Biochemist: The target is bacterial NADH:ubiquinone oxidoreductase complex I intermediate-associated protein 30: MGEQRKTITDFKHPPLLRWTSVNDVVMGGVSDSLMQVSDEGTGLFAGHLSLENNGGFASVRAPLPENDFSGYDGILLRVKGDGKRYSFRVRTDILFDGVLYRQEFDTEAEKWIDVSLSFRSFRPSFRGRDVPDAPPLDPSRVFQIGFLISDKQEGEFRLEIERIEGYGA

The starting design is a 79-residue minibinder: QEEDEEDESADLEEAIKKAEAYAKKRKLSPGGLKNIKKILEEFRGMTKLQRRQILFYAFEDSEAPDDDPLFKALAKAAQ

Backbone model:
Amino acid sequence: MGEQRKTITDFKHPPLLRWTSVNDVVMGGVSDSLMQVSDEGTGLFAGHLSLENNGGFASVRAPLPENDFSGYDGILLRVKGDGKRYSFRVRTDILFDGVLYRQEFDTEAEKWIDVSLSFRSFRPSFRGRDVPDAPPLDPSRVFQIGFLISDKQEGEFRLEIERIEGYGA
Amino acid sequence: QEEDEEDESADLEEAIKKAEAYAKKRKLSPGGLKNIKKILEEFRGMTKLQRRQILFYAFEDSEAPDDDPLFKALAKAAQ
């Protein structure tokens, strides 16, 4: 997997990303989430997913100060999850209201794994609908990344993240 | 001839009132209603862009249909 790496974050060294939670509370839901740094110096995306009030999603997002991944093939995550399925998100527009590029990945409970997310495999959506005719994700414009949990996976969730990188050959 | 910004506050307040009315009509738990009221209060201190970004994040991942009255009222408040 990829001989070239470009660090997005390891949660320890600058640049430290500014993570913001966006949860279903905007629509009256009661899910919560937060990105924190664990006792071991890793990122920890954790919270509670509730289906109450037609909710069912929790997410965190961060803009990238260094956002040009031209020449890279995708995103490499090193994560330890809880066996649940998560979604990685990218926005390529400055205003964060355009096409969303997403890719889901499974985790293994309490096991560190590497997750490879090829830029070419991200699925574009707009306002919650697939837009397969949208342009492919442009790696030169990785302006925002994020993690989301949904798919009626009620209850406590926990995703530990050691690092996020661009990878290339 | 005047910029629309001087009427923007009145338009926002009207949109917030509609959203609150629809939120009250929904079968939300007290916590859900409180959350919506809190977001709408926060909208008053935000720019148009900030409100729009929040709505687009939530809309993207919500399972609410496009014609959901609460969603439409929230979208109006975020214009």

Where do they meet?

Structural biologist: Binder helix 2 and the preceding loop lie against the target's hydrophobic V25, V26 and M27, the glycines that follow, and the E52–N53 loop. Binder helix 3 crosses target strands bearing R61, R89 and R91 and reaches loops around F96 and R127. All structures and binding outcomes here are computer predictions, not measurements.

Biochemist: What does I39V+L55V do?

Structural biologist: Predicted affinity increases, and this becomes the parent sequence. In helix 2, I39 rests against target V26, whereas the shorter valine only grazes V25 and V26. Binder position 55 makes no lasting contact either way, so the contacts don't explain the gain.

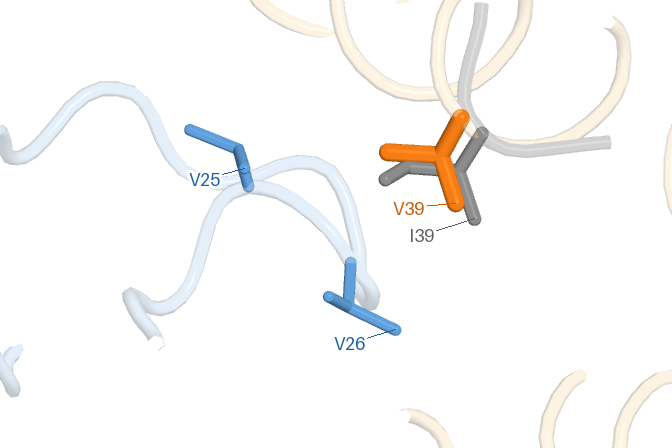
I39V beside target V25 and V26, with the old side chain gray, the new one orange and target residues blue. Throughout, dashed lines are the polar contacts of just the one model drawn; the discussion ignores those that don't recur across predictions.

Biochemist: And I54M+E60W, in helix 3?

Structural biologist: The modelled interaction gets weaker. Position 54 still touches target V26. Tryptophan at 60 lies against target D97 and R127 but gives up glutamate's hydrogen bonds to S125 and the R127 backbone, a plausible cause of the loss.

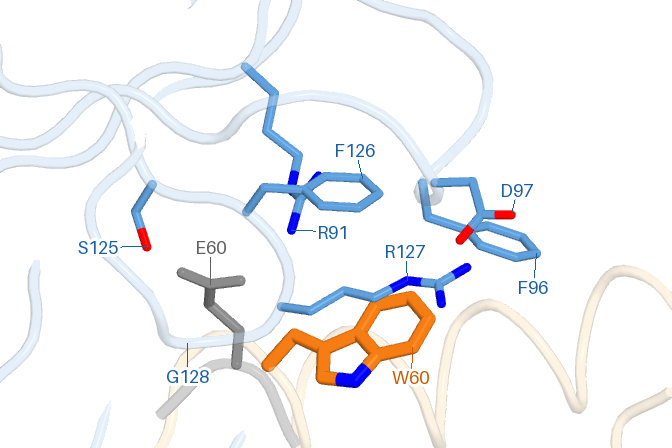
E60W with target D97, S125, R127 and G128.

Biochemist: What about N35I, in helix 2?

Structural biologist: It is predicted to weaken binding. Isoleucine keeps the contact with target V25 and adds V30, but its side chain cannot replace asparagine's hydrogen bond to the target G29 backbone. That bond seems worth more than the extra hydrophobic contact.

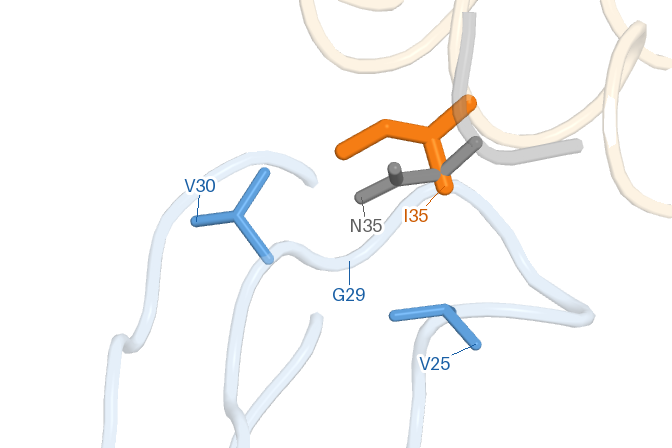
N35I with target V25, G29 and V30.

Biochemist: How does D61E+F71M fare?

Structural biologist: Predicted affinity is about the same, so the parent sequence stays. The longer acid at 61 retains target F57, L148 and the R89 salt bridge, losing the bridge to R61. In helix 4, position 71 trades target R127 for M27.

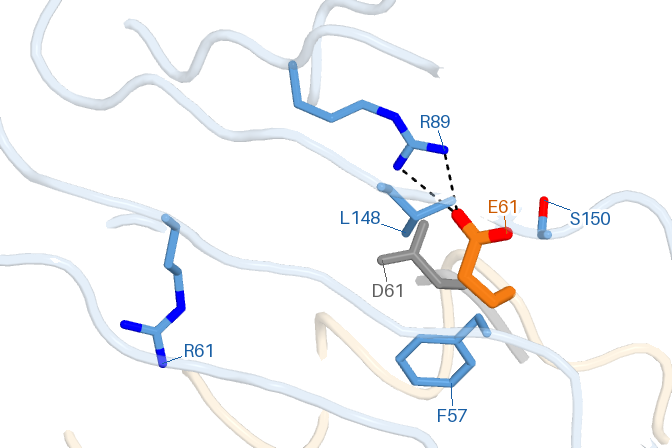
D61E with target F57, R61, R89 and L148.

Biochemist: And Y57Q+D61Q, both in helix 3?

Structural biologist: Modelled binding hardly changes, and neither is kept. Glutamine at 57 loses the ring's contacts with target V22, R91 and F96, but hydrogen-bonds to R61 and Q144. Glutamine at 61 replaces the salt bridges with a hydrogen bond to target R89. Neutral polar groups can apparently satisfy this basic patch too.

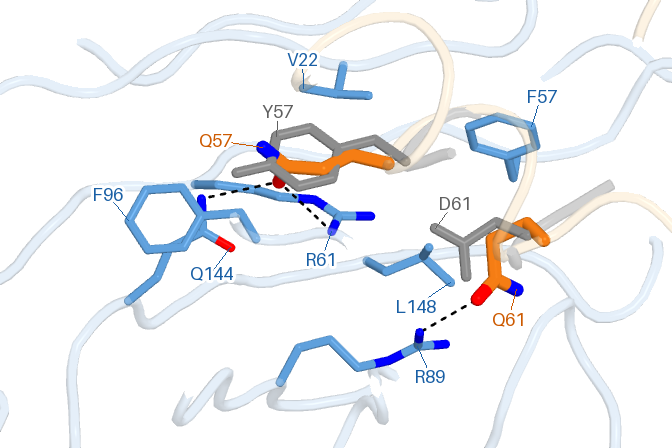
Y57Q+D61Q with target R61, R89, F96 and Q144.

Biochemist: What happens with G32L+S62W+F71Q?

Structural biologist: Predicted affinity decreases sharply, and no reliable bound arrangement emerges. In the parent sequence, G32 sits close to target G28, G29, V30 and N53, while binder S62 and F71 touch target M27 and R127 respectively. Bulk at 32 or 62 may crowd the interface, though neither is isolated.

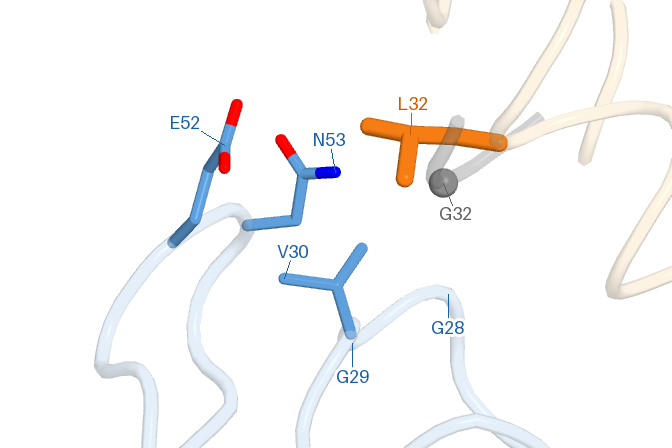
G32L with target G28, G29, V30 and N53.

Biochemist: And E3I+L74V?

Structural biologist: Predicted binding stays level, so the parent sequence stands. Position 3, in helix 1, has no stable contact before or after, and either residue at 74, in helix 4, merely brushes target V26.

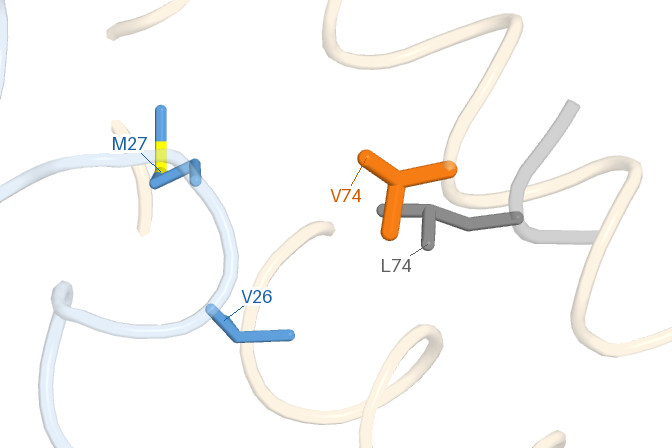
L74V with target V26 and M27.

Biochemist: What of E3W+L49Y+E60V?

Structural biologist: This variant is predicted to weaken binding. Position 3 remains uninvolved, and position 49, in helix 3, shifts from target L95 to F96. Valine at 60 touches target L100 and F126 and makes backbone hydrogen bonds, but loses the bond to S125. Removing glutamate may again contribute.

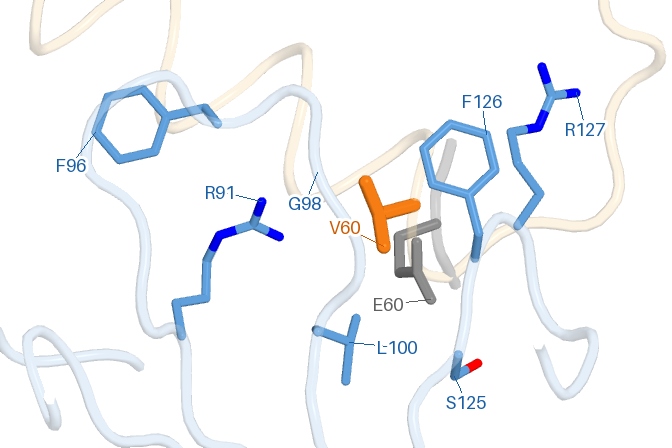
E60V with target L100, S125, F126 and R127.

Biochemist: How about L28Y+K48R+E63K?

Structural biologist: The modelled interaction gets stronger, and all three enter the parent sequence. Loop residue L28 touches only target N53; tyrosine also reaches M27 and G28 and hydrogen-bonds to the M27 backbone. Positions 48 and 63 make no consistent contact, making tyrosine the likeliest contributor, although the charge reversal at 63 could matter.

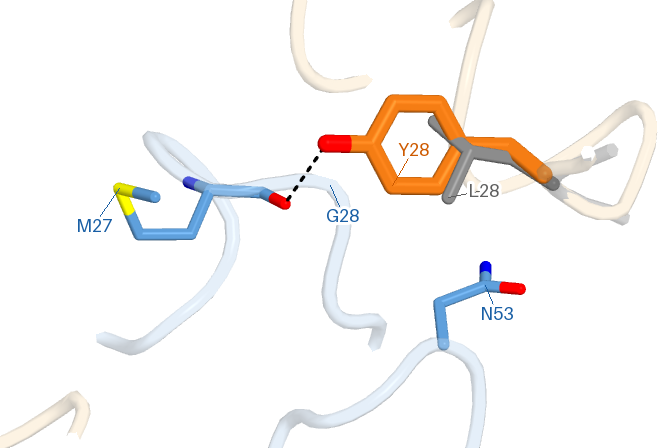
L28Y with target M27, G28 and N53.

Biochemist: What does R52M do, in helix 3?

Structural biologist: Predicted affinity increases greatly, and the substitution is carried forward. Arginine forms a salt bridge with target D97 and a hydrogen bond to the L95 backbone. Methionine instead lies against target F96, while binder Q53 and Y57 now bond to that backbone. A flexible, nonpolar side chain suits an aromatic ring and may let its neighbours settle better.

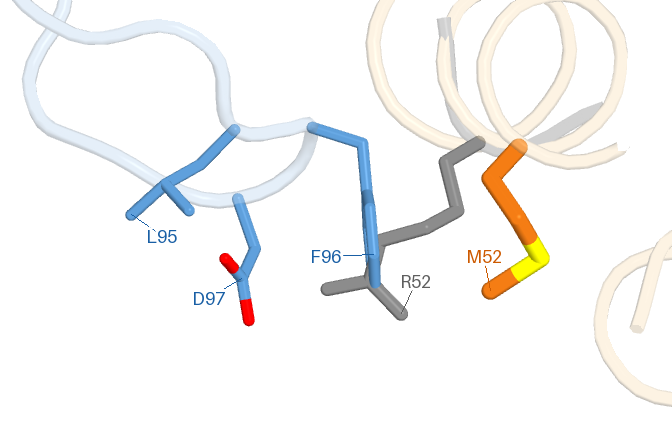
R52M with target L95, F96 and D97.

Biochemist: And V39Y?

Structural biologist: The modelled interaction weakens. Valine by now sits against target V25 and V26, and tyrosine touches the same pair. The contacts offer no clear explanation, though the spot may prefer something small.

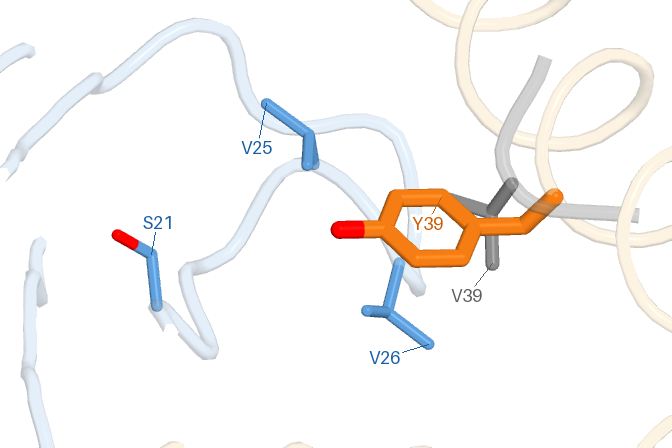
V39Y with target S21, V25 and V26.

Biochemist: What about G32K+E60D+F71H?

Structural biologist: It is predicted to weaken binding severely, leaving the binder's placement uncertain. Lysine adds bulk where glycine skims target G28 and N53, aspartate shortens the side chain meeting L100 and R127, and histidine replaces a ring only grazing R127. Their effects can't be separated.

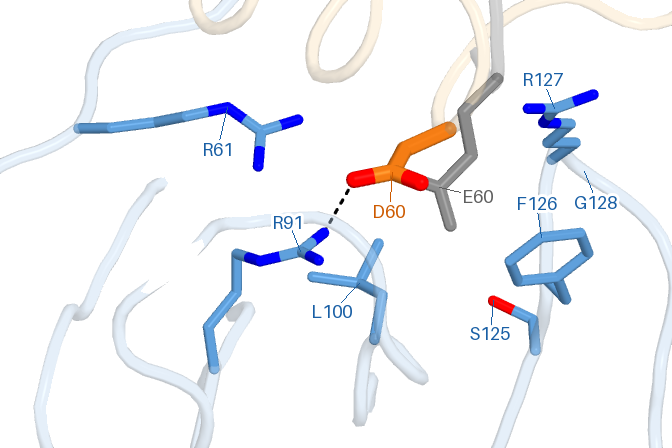
E60D with target R91, L100 and R127.

Biochemist: And Y22M+G32Q+Q53R?

Structural biologist: Predicted affinity decreases steeply. Position 22, in helix 1, loses a faint contact with target M27. Arginine at 53 bonds to the target I94 and L95 backbones but loses glutamine's hydrogen bond to R61, a like charge. Glutamine at 32 bonds to the target G28 backbone, while binder Y28 and S29 lose hydrogen bonds to the target's E52–N53 loop. Filling the space at 32 may displace those neighbours.

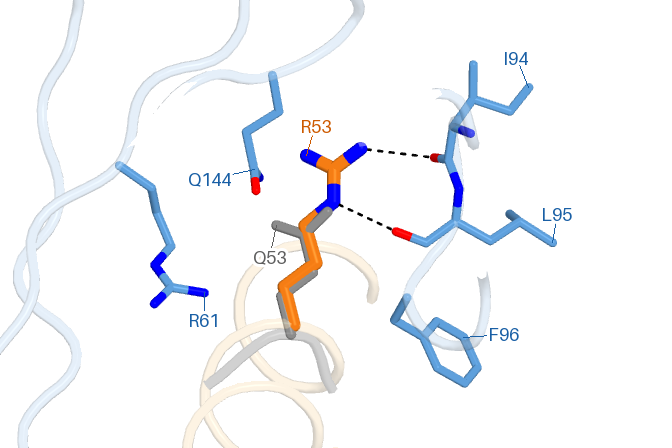
Q53R with target R61, I94, L95 and F96.

Biochemist: How does M52V fare?

Structural biologist: The modelled interaction gets much weaker. Valine still touches target F96, but binder Q53 and Y57 lose their hydrogen bonds to the target L95 backbone. Hydrophobicity alone seems insufficient; methionine's length and flexibility probably matter.

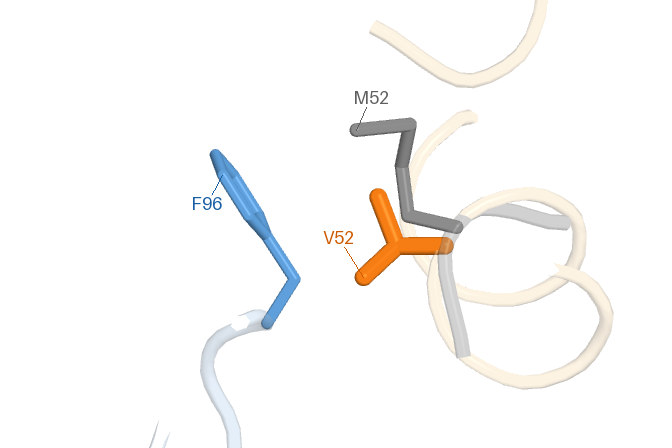
M52V with target F96.

Biochemist: And N35D?

Structural biologist: Predicted affinity decreases. Aspartate keeps the contact with target V25 but loses the G29 backbone bond. It has nearly asparagine's shape without the amide NH2, so this result, together with N35I, suggests that the position needs a hydrogen-bond donor.

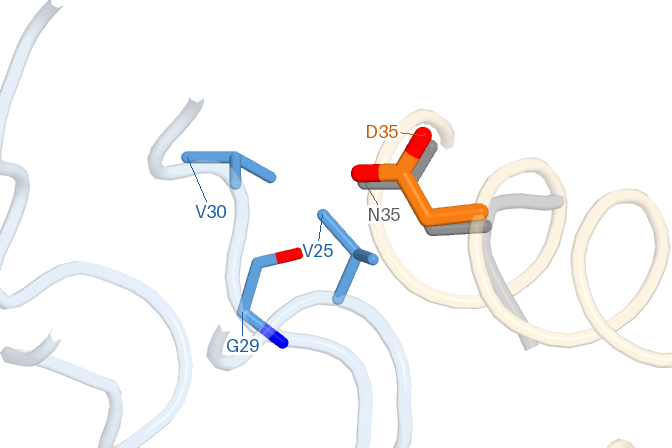
N35D with target V25, G29 and V30.

Biochemist: What does S29H+V39L do?

Structural biologist: It is predicted to weaken binding greatly. Histidine in the loop keeps the backbone bond to target N53 but loses serine's other hydrogen bonds to E52 and N53. Leucine touches target V26 but not V25, and binder N35 loses its bond to target G29. Either larger residue could be unseating helix 2.

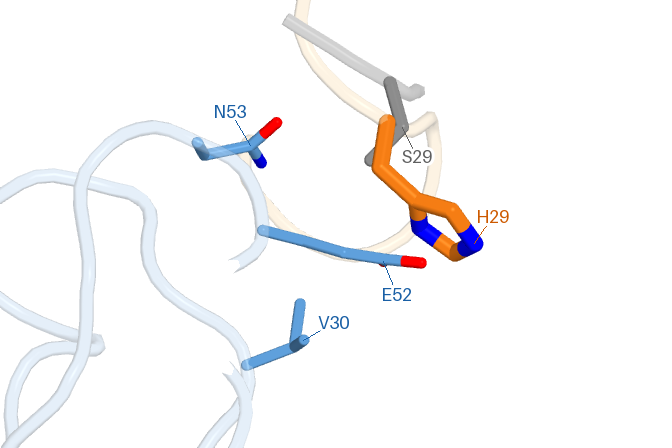
S29H with target V30, E52 and N53.

Biochemist: And E60D+D66G+F71Y?

Structural biologist: Modelled binding gets weaker. Aspartate at 60 gains salt bridges with target R91 and R127 but leaves L100. Glycine at loop position 66 removes a bridge to target R127, and tyrosine at 71 settles against target M27. The new contacts apparently don't repay the losses.

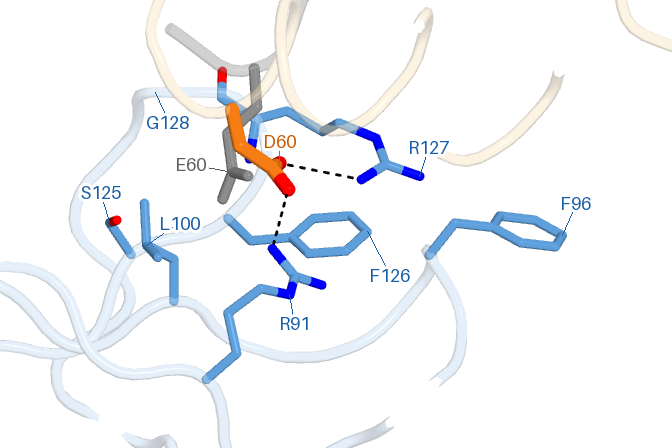
E60D with target R91, L100, S125 and R127.

Biochemist: What about N35L+D61K+S62W?

Structural biologist: Predicted affinity decreases drastically, with no trustworthy complex to inspect. Leucine cannot supply asparagine's bond to target G29, lysine puts positive charge where aspartate pairs with target R89, and tryptophan adds bulk beside target M27. Any could contribute.

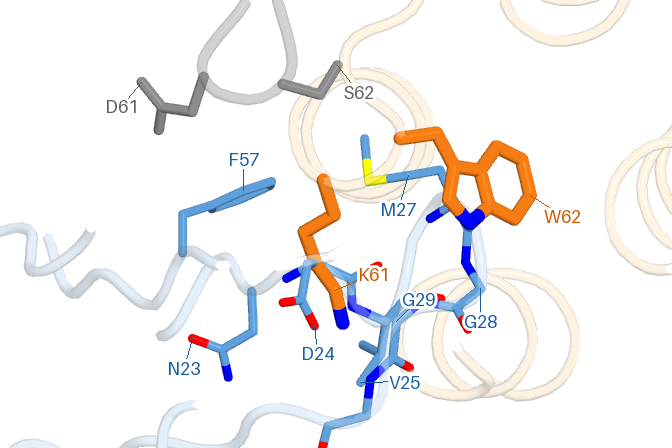
D61K+S62W, with the variant overlaid on the parent sequence's pose, showing target M27, G28, N53 and F57.

Biochemist: Which design comes out best overall?

Structural biologist: The one carrying L28Y+I39V+K48R+R52M+L55V+E63K, with a confidently modelled interface and far stronger predicted binding than the start: QEEDEEDESADLEEAIKKAEAYAKKRKYSPGGLKNIKKVLEEFRGMTRLQRMQIVFYAFEDSKAPDDDPLFKALAKAAQ

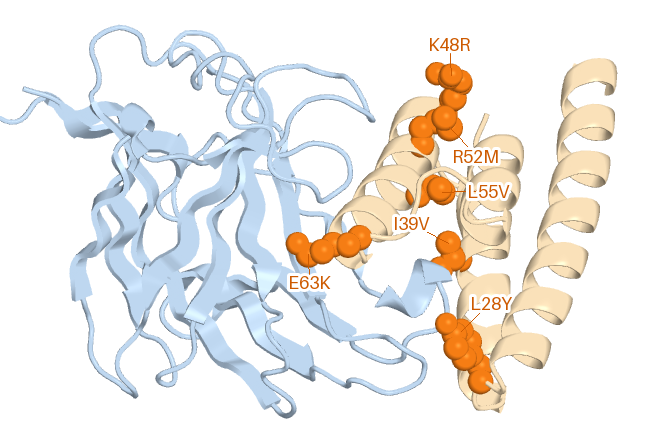
The final complex, with the target pale blue, the binder pale orange and side chains that differ from the start as orange spheres.

Biochemist: So what does this target want from a binder?

Structural biologist: The predictions most clearly favor methionine at binder position 52 against target F96, with binder Q53 and Y57 bonding to the target L95 backbone. Along the target's V25–G29 stretch and E52–N53 loop, they favor asparagine's donor at 35 and compact valine at 39. Combined substitutions also point to tyrosine at 28, small polar serine at 29 and glycine at 32. Facing the target's arginines, they favor glutamate at 60 and an acid or neutral amide at 61.

They disfavor arginine or valine at 52, losing the donor at 35, and bulk at 39. Less certainly, because these changes never appear alone, they also argue against large side chains at 29, 32 or 62 and positive charge at 53 or 61.